# Nanobody variants against Arabidopsis ATR3

The target is NADPH-dependent diflavin oxidoreductase 1 (ATR3) from Arabidopsis thaliana.

Target sequence: KPDCFLKMTRNEVLTKAESTKDVRHFEFQFVSSTIEYEVGDVVELLPSQNSSVVDAFIERCGLDPESFITVGPRETENSSFSEEMITQIPIKLKTFVELTMDVTSASPRRYFFEIMSFYATAEHEKERLQYFASPEGRDDLYNYNQKERRSILEVLEDFPSVQIPFDWLVQLVPPLKPRAFSISSSPLAHPAAVHLTVSIVSWITPYKRTRKGLCSSWLASLAPEQEVNIPVWFHKGSLPAPSQSLP

Starting nanobody: QVQLQESGGGLVQPGGSLRLSCAASGFDFEYEAMHWVRQAPGEGREWVSEISYSGGHTYYADSVKGRFTIARDNVKNTLYLLMDSLKSDDTAVYYCARTWNIKDFMYDMDSWGQGTQVTVSS

Computed backbone of the complex, before any changes:
């Protein structure tokens, strides 16, 4: 449950065009209610995932985006993602995926490959997935998966015979997490606003794929005239280690 | 539950050396690529180094190549960063992280430890 919503009012590039860095100044206003904060406090923003990529994931998994689902407490007794995935009221599958499952940026863990092997119907895919999940294959898995920063969707597309039930996908796909930023504005100078200075994250993988940070690149793509309400949470104090920023 | 605990930081003169440690629990450590990330005062987090599952492949930011060495002990579930030829620019809080934690470098609020302070001053 977010503390409130923000909308972007300014998106200004701070770095020169010849620079290899992309640093932005963003300004936001509170949408309906305000939260008192101090200079140096932290705001967490939940990024929006690209809708066409979410659609592609749903289609690849053979799911109906318009179906309604409920995630119950019994399925969550031993998982760190359980509270954010629990719903009391039926929700559209597409909406659940968009808000809770990181299908665009997170790489799957080893256990995902093990479960994929049980659901592969092509023999060569099953054997390769078993190899990746084995001790003998672990550095090859690292190079294939984490070093290339492959997303859940990219992995599933490389193994087209695999069809995982949605119940497993909910357990195995990393949850979509908010990203935290230090607030650069003073509420005394800007009483209804939040300003951020953000470096846009980008890198190139060994196979020459360009990867971009989900939240920073999404923020960079927003225009002030768009009416996008961003769910946010506020935290007191400077932004140290993440364990101090999360309750 | 995932826990990461960094240690081994301290105050050191330029040109000096330190060894950082990261004790890990609550996950299958030998199947996670591990990273060191640092945060200087008033700056965002900067990726420093990465090590593959077995330790067979290592990678470094240009700013630390040749001076820092990442290593891991999968029996003790411990990650290391051996820092040599330290410079004032290396002053920061150092954190260990799993690949999941560093995907945006924008304060991913999953399981980070407290970090360990490294201060390089003459």
């Amino acid at each position: 449950k977010p503390d409130c919503f923000l909308k972007m009012t300014r998106n200004e590039v701070l770095t020169k065009a010849e620079s290899t860095k992309d640093v932005r100044h963003f300004e936001f206003q509170f949408v309906s209610s305000t939260i008192e904060y101090e200079v140096g406090d932290v705001v967490e923003l939940l990024p929006s995932q690209n809708s066409s990529v979410v659609d592609a994931f749903i289609e690849r998994c053979g799911l109906d985006p318009e179906s309604f689902i409920t995630v119950g407490p019994r399925e969550t007794e031993n998982s760190s993602f359980s509270e954010e995935m629990i719903t009391q009221i039926p929700i559209k599958l597409k909406t659940f995926v968009e808000l809770t499952m990181d299908v665009t940026s997170a790489s799957p863990r080893r256990y995902f490959f093990e479960i994929m092997s049980f659901y592969a119907t092509a023999e060569h895919e099953k054997e390769r997935l078993q190899y990746f999940a084995s001790p003998e294959g672990r550095d090859d898995l690292y190079n294939y998966n984490q070093k290339e920063r492959r997303s859940i969707l990219e992995v599933l597309e490389d193994f087209p015979s695999v069809q995982i039930p949605f119940d497993w996908l909910v357990q195995l796909v990393p949850p979509l997490k908010p990203r935290a930023f230090s607030i650069s504005s003073s509420p005394l100078a800007h009483p209804a606003a939040v300003h951020l200075t953000v470096s846009i994250v980008s890198w190139i993988t060994p196979y020459k794929r360009t990867r971009k940070g989900l939240c920073s690149s999404w923020l960079a793509s927003l225009a002030p005239e768009q009416e996008v309400n961003i769910p946010v949470w506020f935290h007191k104090g400077s932004l140290p280690a993440p364990s101090q920023s999360l309750p | 539950q995932v826990q990461l605990q960094e240690s081994g930081g301290g105050l050191v003169q330029p040109g000096g050396s330190l060894r950082l440690s990261c004790a890990a629990s609550g996950f299958d450590f030998e199947y996670e690529a591990m990273h060191w990330v640092r945060q200087a005062p008033g700056e965002g987090r900067e990726w420093v180094s990465e090590i593959s599952y077995s330790g067979g492949h290592t990678y470094y930011a240009d700013s630390v190549k040749g001076r820092f060495t990442i290593a891991r002990d999968n029996v003790k579930n411990t990650l290391y960063l051996l820092m040599d030829s330290l410079k004032s620019d290396d002053t920061a809080v150092y954190y260990c992280a799993r690949t999941w934690n560093i995907k945006d470098f924008m304060y991913d609020m999953d399981s980070w430890g407290q970090g360990t302070q490294v201060t390089v001053s003459s």

Every structure and outcome here comes from computation rather than experiment.

## Step 1: W100S

Binder W100 (numbered sequentially along the chain) sits in CDR3 and rests against target P174. Replacing it with serine ranks better, and this variant becomes the incumbent, the design that further replacements build on.

The pose shifts, and the S100 backbone hydrogen bonds to target Q146 and R149. Binder N101 gains hydrogen bonds to the target S107 backbone and contact with R109, while binder Y53 leaves target Q146. Removing the bulky indole may let CDR3 settle where its main chain can pair with the target.

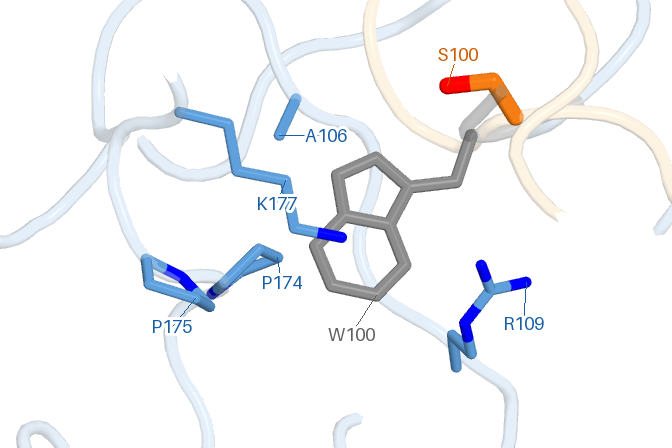
W100S, with the old side chain gray, the new one orange, and target A106, R109, P174, P175 and K177 blue. Dashes in these pictures mark polar contacts in a single prediction; the description keeps to bonds found in a majority of the models.

## Step 2: M109N

Further along CDR3, M109 makes a backbone hydrogen bond to target S243. With asparagine here the design ranks worse, so methionine stays.

N109 has no lasting target contact, and the nanobody adopts a different pose. A short polar amide may be a poor substitute for a hydrophobic side chain in supporting this end of the loop.

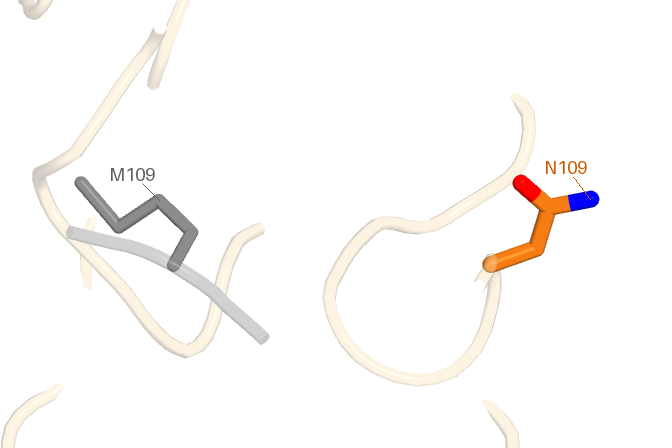
M109N, with the old binder overlaid on the new pose and no target residue near enough to draw.

## Step 3: M109L

The same methionine, with its backbone bond to target S243, now becomes leucine. The ranking is about level, and the incumbent stands.

L109 also lacks a steady partner, and binder F105 loses contact with target V201. Since both leucine and asparagine give up the S243 bond, that loss alone is unlikely to explain step 2. Hydrophobic character may matter more.

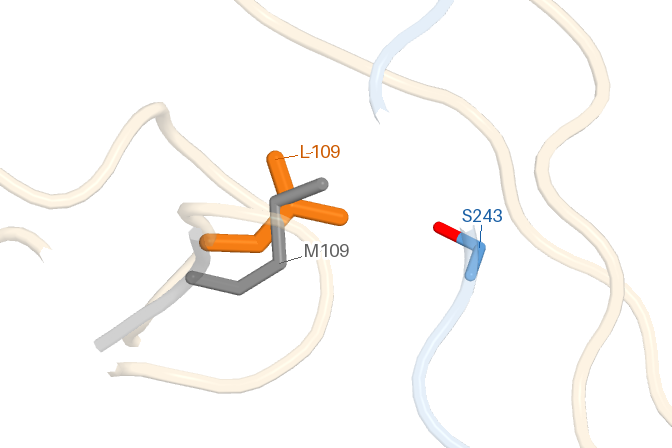
M109L beside target S243.

## Step 4: S54R

In CDR2, S54 hydrogen bonds to target helix residue D139 through both its backbone and its hydroxyl. The arginine variant ranks far worse and is dropped.

No reliable pose emerges, so there are no new contacts to interpret. Arginine near an aspartate looks attractive by charge, but it may be too long for a spot where serine already reaches its partner.

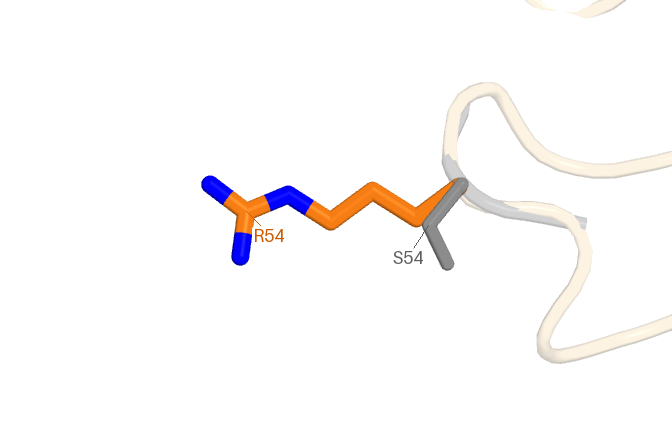
S54R, with the old binder superposed on the new pose and no target residue within drawing range.

## Step 5: M109F

Phenylalanine now replaces CDR3 M109, whose contact is still the backbone bond to target S243. This ranks better and is carried forward.

F109 lies against target L246, while binder I102 loses contact with target A106. The series suggests a hydrophobic preference: polar asparagine costs something, leucine matches methionine, and the larger ring may reach additional nonpolar surface.

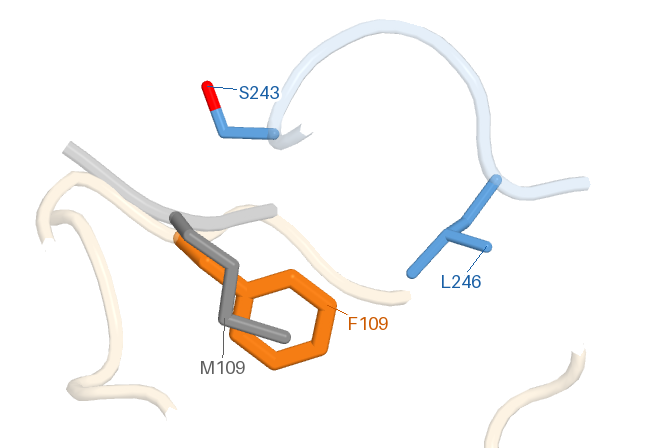
M109F with target S243 and L246.

## Step 6: Y53Q+M106A

CDR2 Y53 nestles against target R138, L141 and Y142, with a backbone bond to D139. CDR3 M106 touches target W203 and bonds through its backbone to R149. Together, the replacements probably rank worse, and neither is kept.

Q53 retains all those partners except L141, and A106 keeps W203 but loses the R149 bond. The binder framework picks up contacts with target A241 and Q244, while binder S52, T99 and N101 lose some packing. Thinner coverage of the target helix is a plausible cost, though the two replacements cannot be separated.

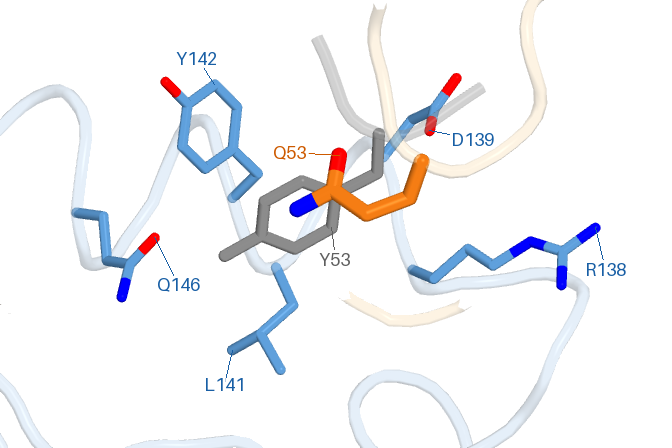
Y53Q among target R138, D139, L141, Y142 and Q146.

## Step 7: Y31D+M106P

CDR1 Y31 leans on target R110 and R138, while CDR3 M106 contacts target W203 and R149. Aspartate and proline at these positions give a design that ranks better and takes over as incumbent.

D31 forms salt bridges with both arginines, and P106 preserves both of methionine's contacts. Binder S100 regains a backbone bond to target Q146, although losses include binder E30's salt bridge to target R138. An acid suits this basic patch, and proline may stiffen CDR3 in a useful shape. Either or both could account for the gain.

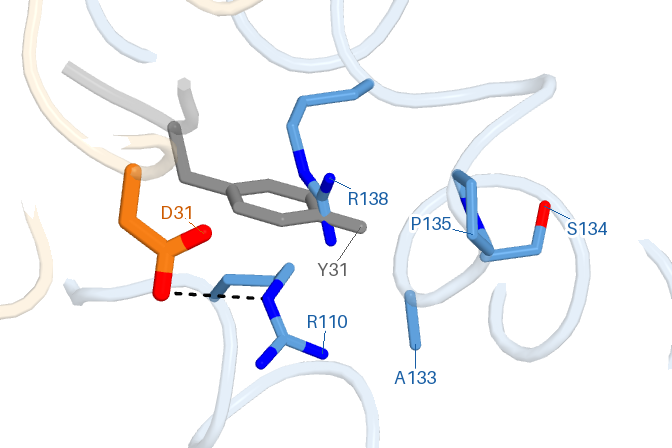
Y31D with target R110, P135 and R138 among its neighbors.

## Step 8: G55Y+H57V+F105Q

In CDR2, G55 only grazes target D139, while H57 contacts target D139 and Y142 and hydrogen bonds to N143. CDR3 F105 touches target V201, Q244 and S245, with a backbone bond to R149. The triple replacement ranks far worse, leaving the incumbent in place.

The predicted pose is too uncertain to read. Tyrosine could crowd the glycine turn, valine cannot make histidine's side-chain hydrogen bond, and glutamine removes a hydrophobic ring, but the blame cannot be assigned to any one.

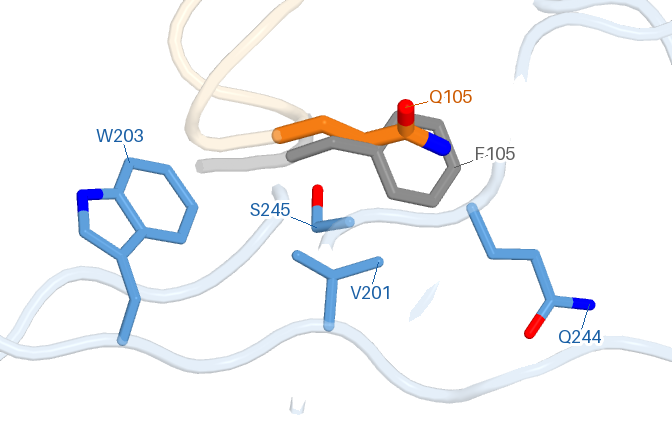
F105Q with target V201, W203, Q244 and S245.

## Step 9: E32Y+T99E+I102Y

CDR1 E32 forms a salt bridge with target R109. In CDR3, T99 touches target Q146, and I102 makes a backbone bond to target R149. Replacing all three ranks slightly better, and the set is kept.

Y32 lies against R109 and hydrogen bonds to it, while E99 adds a hydrogen bond to Q146. Y102 spreads across target D102, A106, P174, P175 and K177, also bonding to the P175 backbone. Losses elsewhere, including binder D31's salt bridge to target R138, may explain why so much new contact brings so little. The individual contributions remain unresolved.

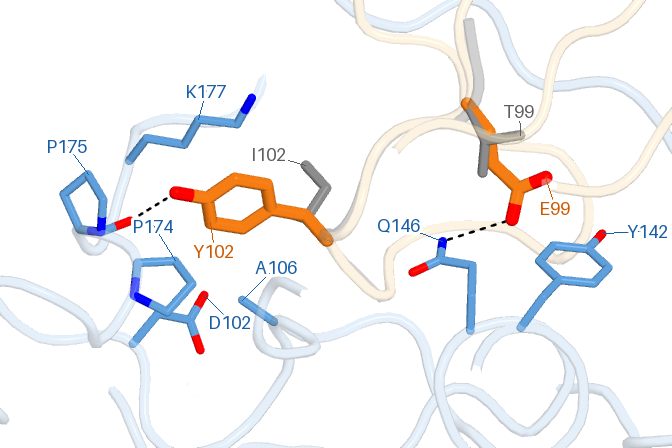
I102Y and T99E with target D102, A106, Y142, Q146, P174, P175 and K177.

## Step 10: K103Y

CDR3 K103 bonds to the backbones of target T104 and S105 and lies against S105, R149, W203 and the like-charged R211. Tyrosine leaves the ranking essentially unchanged and is not adopted.

Y103 keeps the T104 and S105 bonds, adds one to the R149 backbone, and touches target A106 instead of R211. Relief from charge repulsion may be offset by other changes, such as binder Y102 losing its bond to target R149.

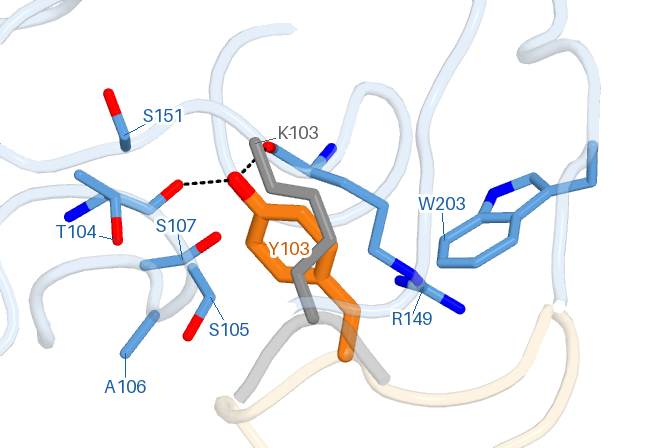
K103Y surrounded by target T104, S105, A106, R149 and W203.

## Step 11: K103M

Methionine replaces the same lysine, which runs alongside target S105, R149, W203 and R211. This ranks about the same as the incumbent, so lysine remains.

M103 keeps that packing and makes main-chain bonds with target S105 and L214. Neither uncharged replacement helps, suggesting that the nearby positive charge costs little. All three residues offer a long nonpolar surface and the backbone pairing with S105.

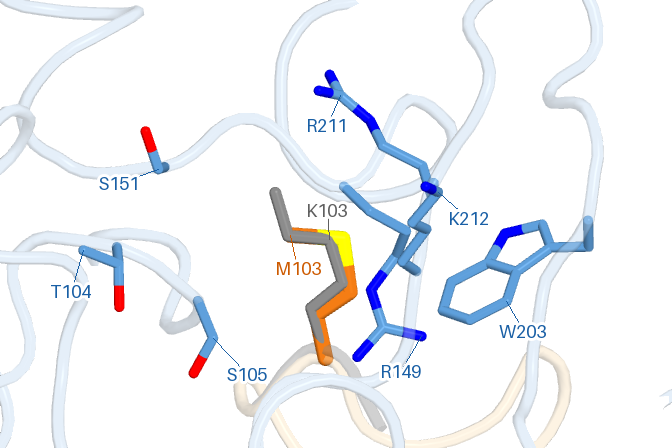
K103M near target T104, S105, R149, W203 and R211.

## Step 12: S111M

S111, at the end of CDR3, has no persistent contact with the target. Methionine makes no real difference to the ranking and is left out.

M111 finds no partner either. Some contacts rearrange elsewhere, but this side chain appears to lie outside the interface.

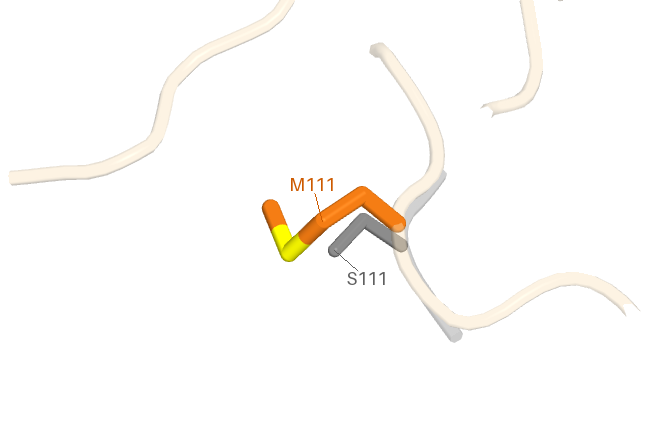
S111M, with no target residue close enough to show.

## Step 13: N101D

CDR3 N101 touches target S107 and R109, bonding to the S107 backbone through both main chain and side chain. The aspartate variant roughly ties with the incumbent, which is retained.

D101 keeps the main-chain pairing and gains a salt bridge to R109, but loses the side-chain bond to S107. It looks like an even trade, with a charge pair replacing a neutral hydrogen bond.

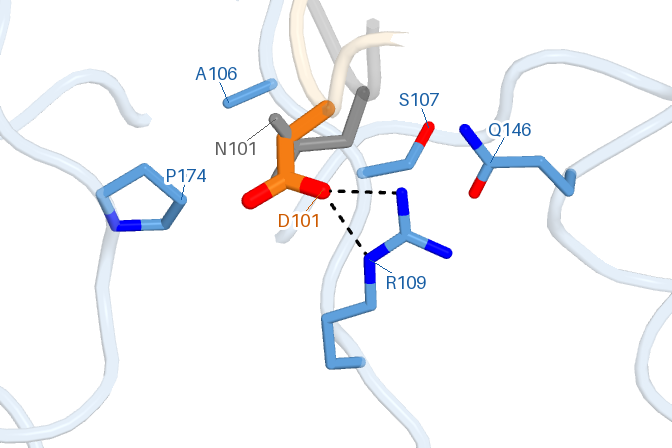
N101D with target A106, S107, R109, Q146 and P174.

## Step 14: S52W+Y59V+S100V

In CDR2, S52 hydrogen bonds to target D139 and touches Y142, while Y59 rests on target K147. CDR3 S100 has a backbone bond to target Q146. The combined replacements rank far worse and are discarded.

W52 contacts target D139, Y142 and N143 without serine's hydrogen bond, V59 loses touch with the target, and V100 keeps its backbone bond. Binder E50, Y53 and G56 each lose an interaction with the target helix. Tryptophan may be wedging CDR2 away, though either valine could contribute.

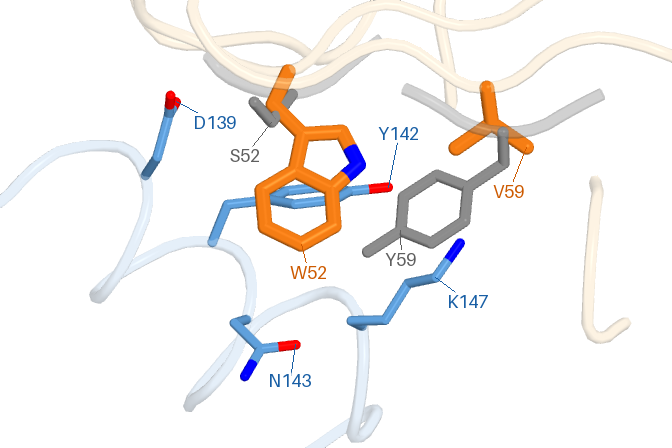
S52W and Y59V with target D139, Y142, N143 and K147.

## The final design and what the predictions favor

The best design comes from step 9 and carries Y31D+E32Y+T99E+W100S+I102Y+M106P+M109F. It ranks far better than the start, and its interface is predicted with confidence.

Final nanobody: QVQLQESGGGLVQPGGSLRLSCAASGFDFEDYAMHWVRQAPGEGREWVSEISYSGGHTYYADSVKGRFTIARDNVKNTLYLLMDSLKSDDTAVYYCARESNYKDFPYDFDSWGQGTQVTVSS

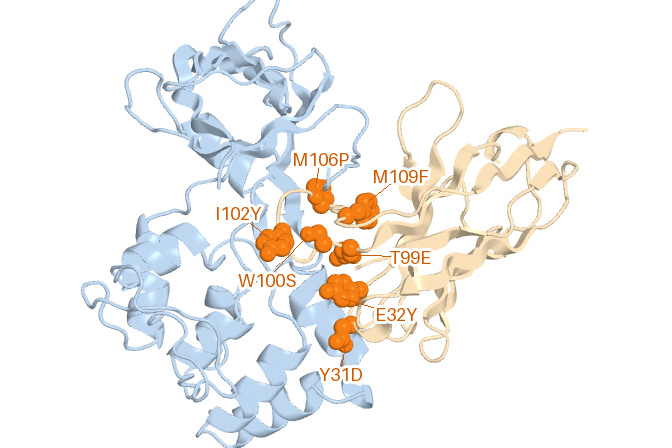
The final complex, with the target pale blue, the binder pale orange and side chains that differ from the start as orange spheres.

The predictions favor a CDR2 fitted closely to the target helix spanning R138 to K147. Small binder residues S52, S54 and G56 bond to target D139, the rings of Y53, H57 and Y59 supply packing, and E50 pairs with target K147. In CDR1, the favored combinations place acidic D31 by target R110 and aromatic Y32 against target R109.

In CDR3, serine is preferred to tryptophan at 100, and the backbones of 101 and 103 pair with target S107 and S105 while tolerating the side chains tried. Binder Y102 covers the target patch around P174, D104 pairs with target R179, and hydrophobic F105 and P106 meet target V201 and W203. Phenylalanine ranks best at binder 109, although it has no steady target contact in the final model.

For predicted binding, avoid a small polar residue at 109, and be wary of crowding CDR2's small positions or stripping interface aromatics. Every design that ranks far worse puts a bulky side chain at binder 52, 54 or 55, though only S54R tests that alone.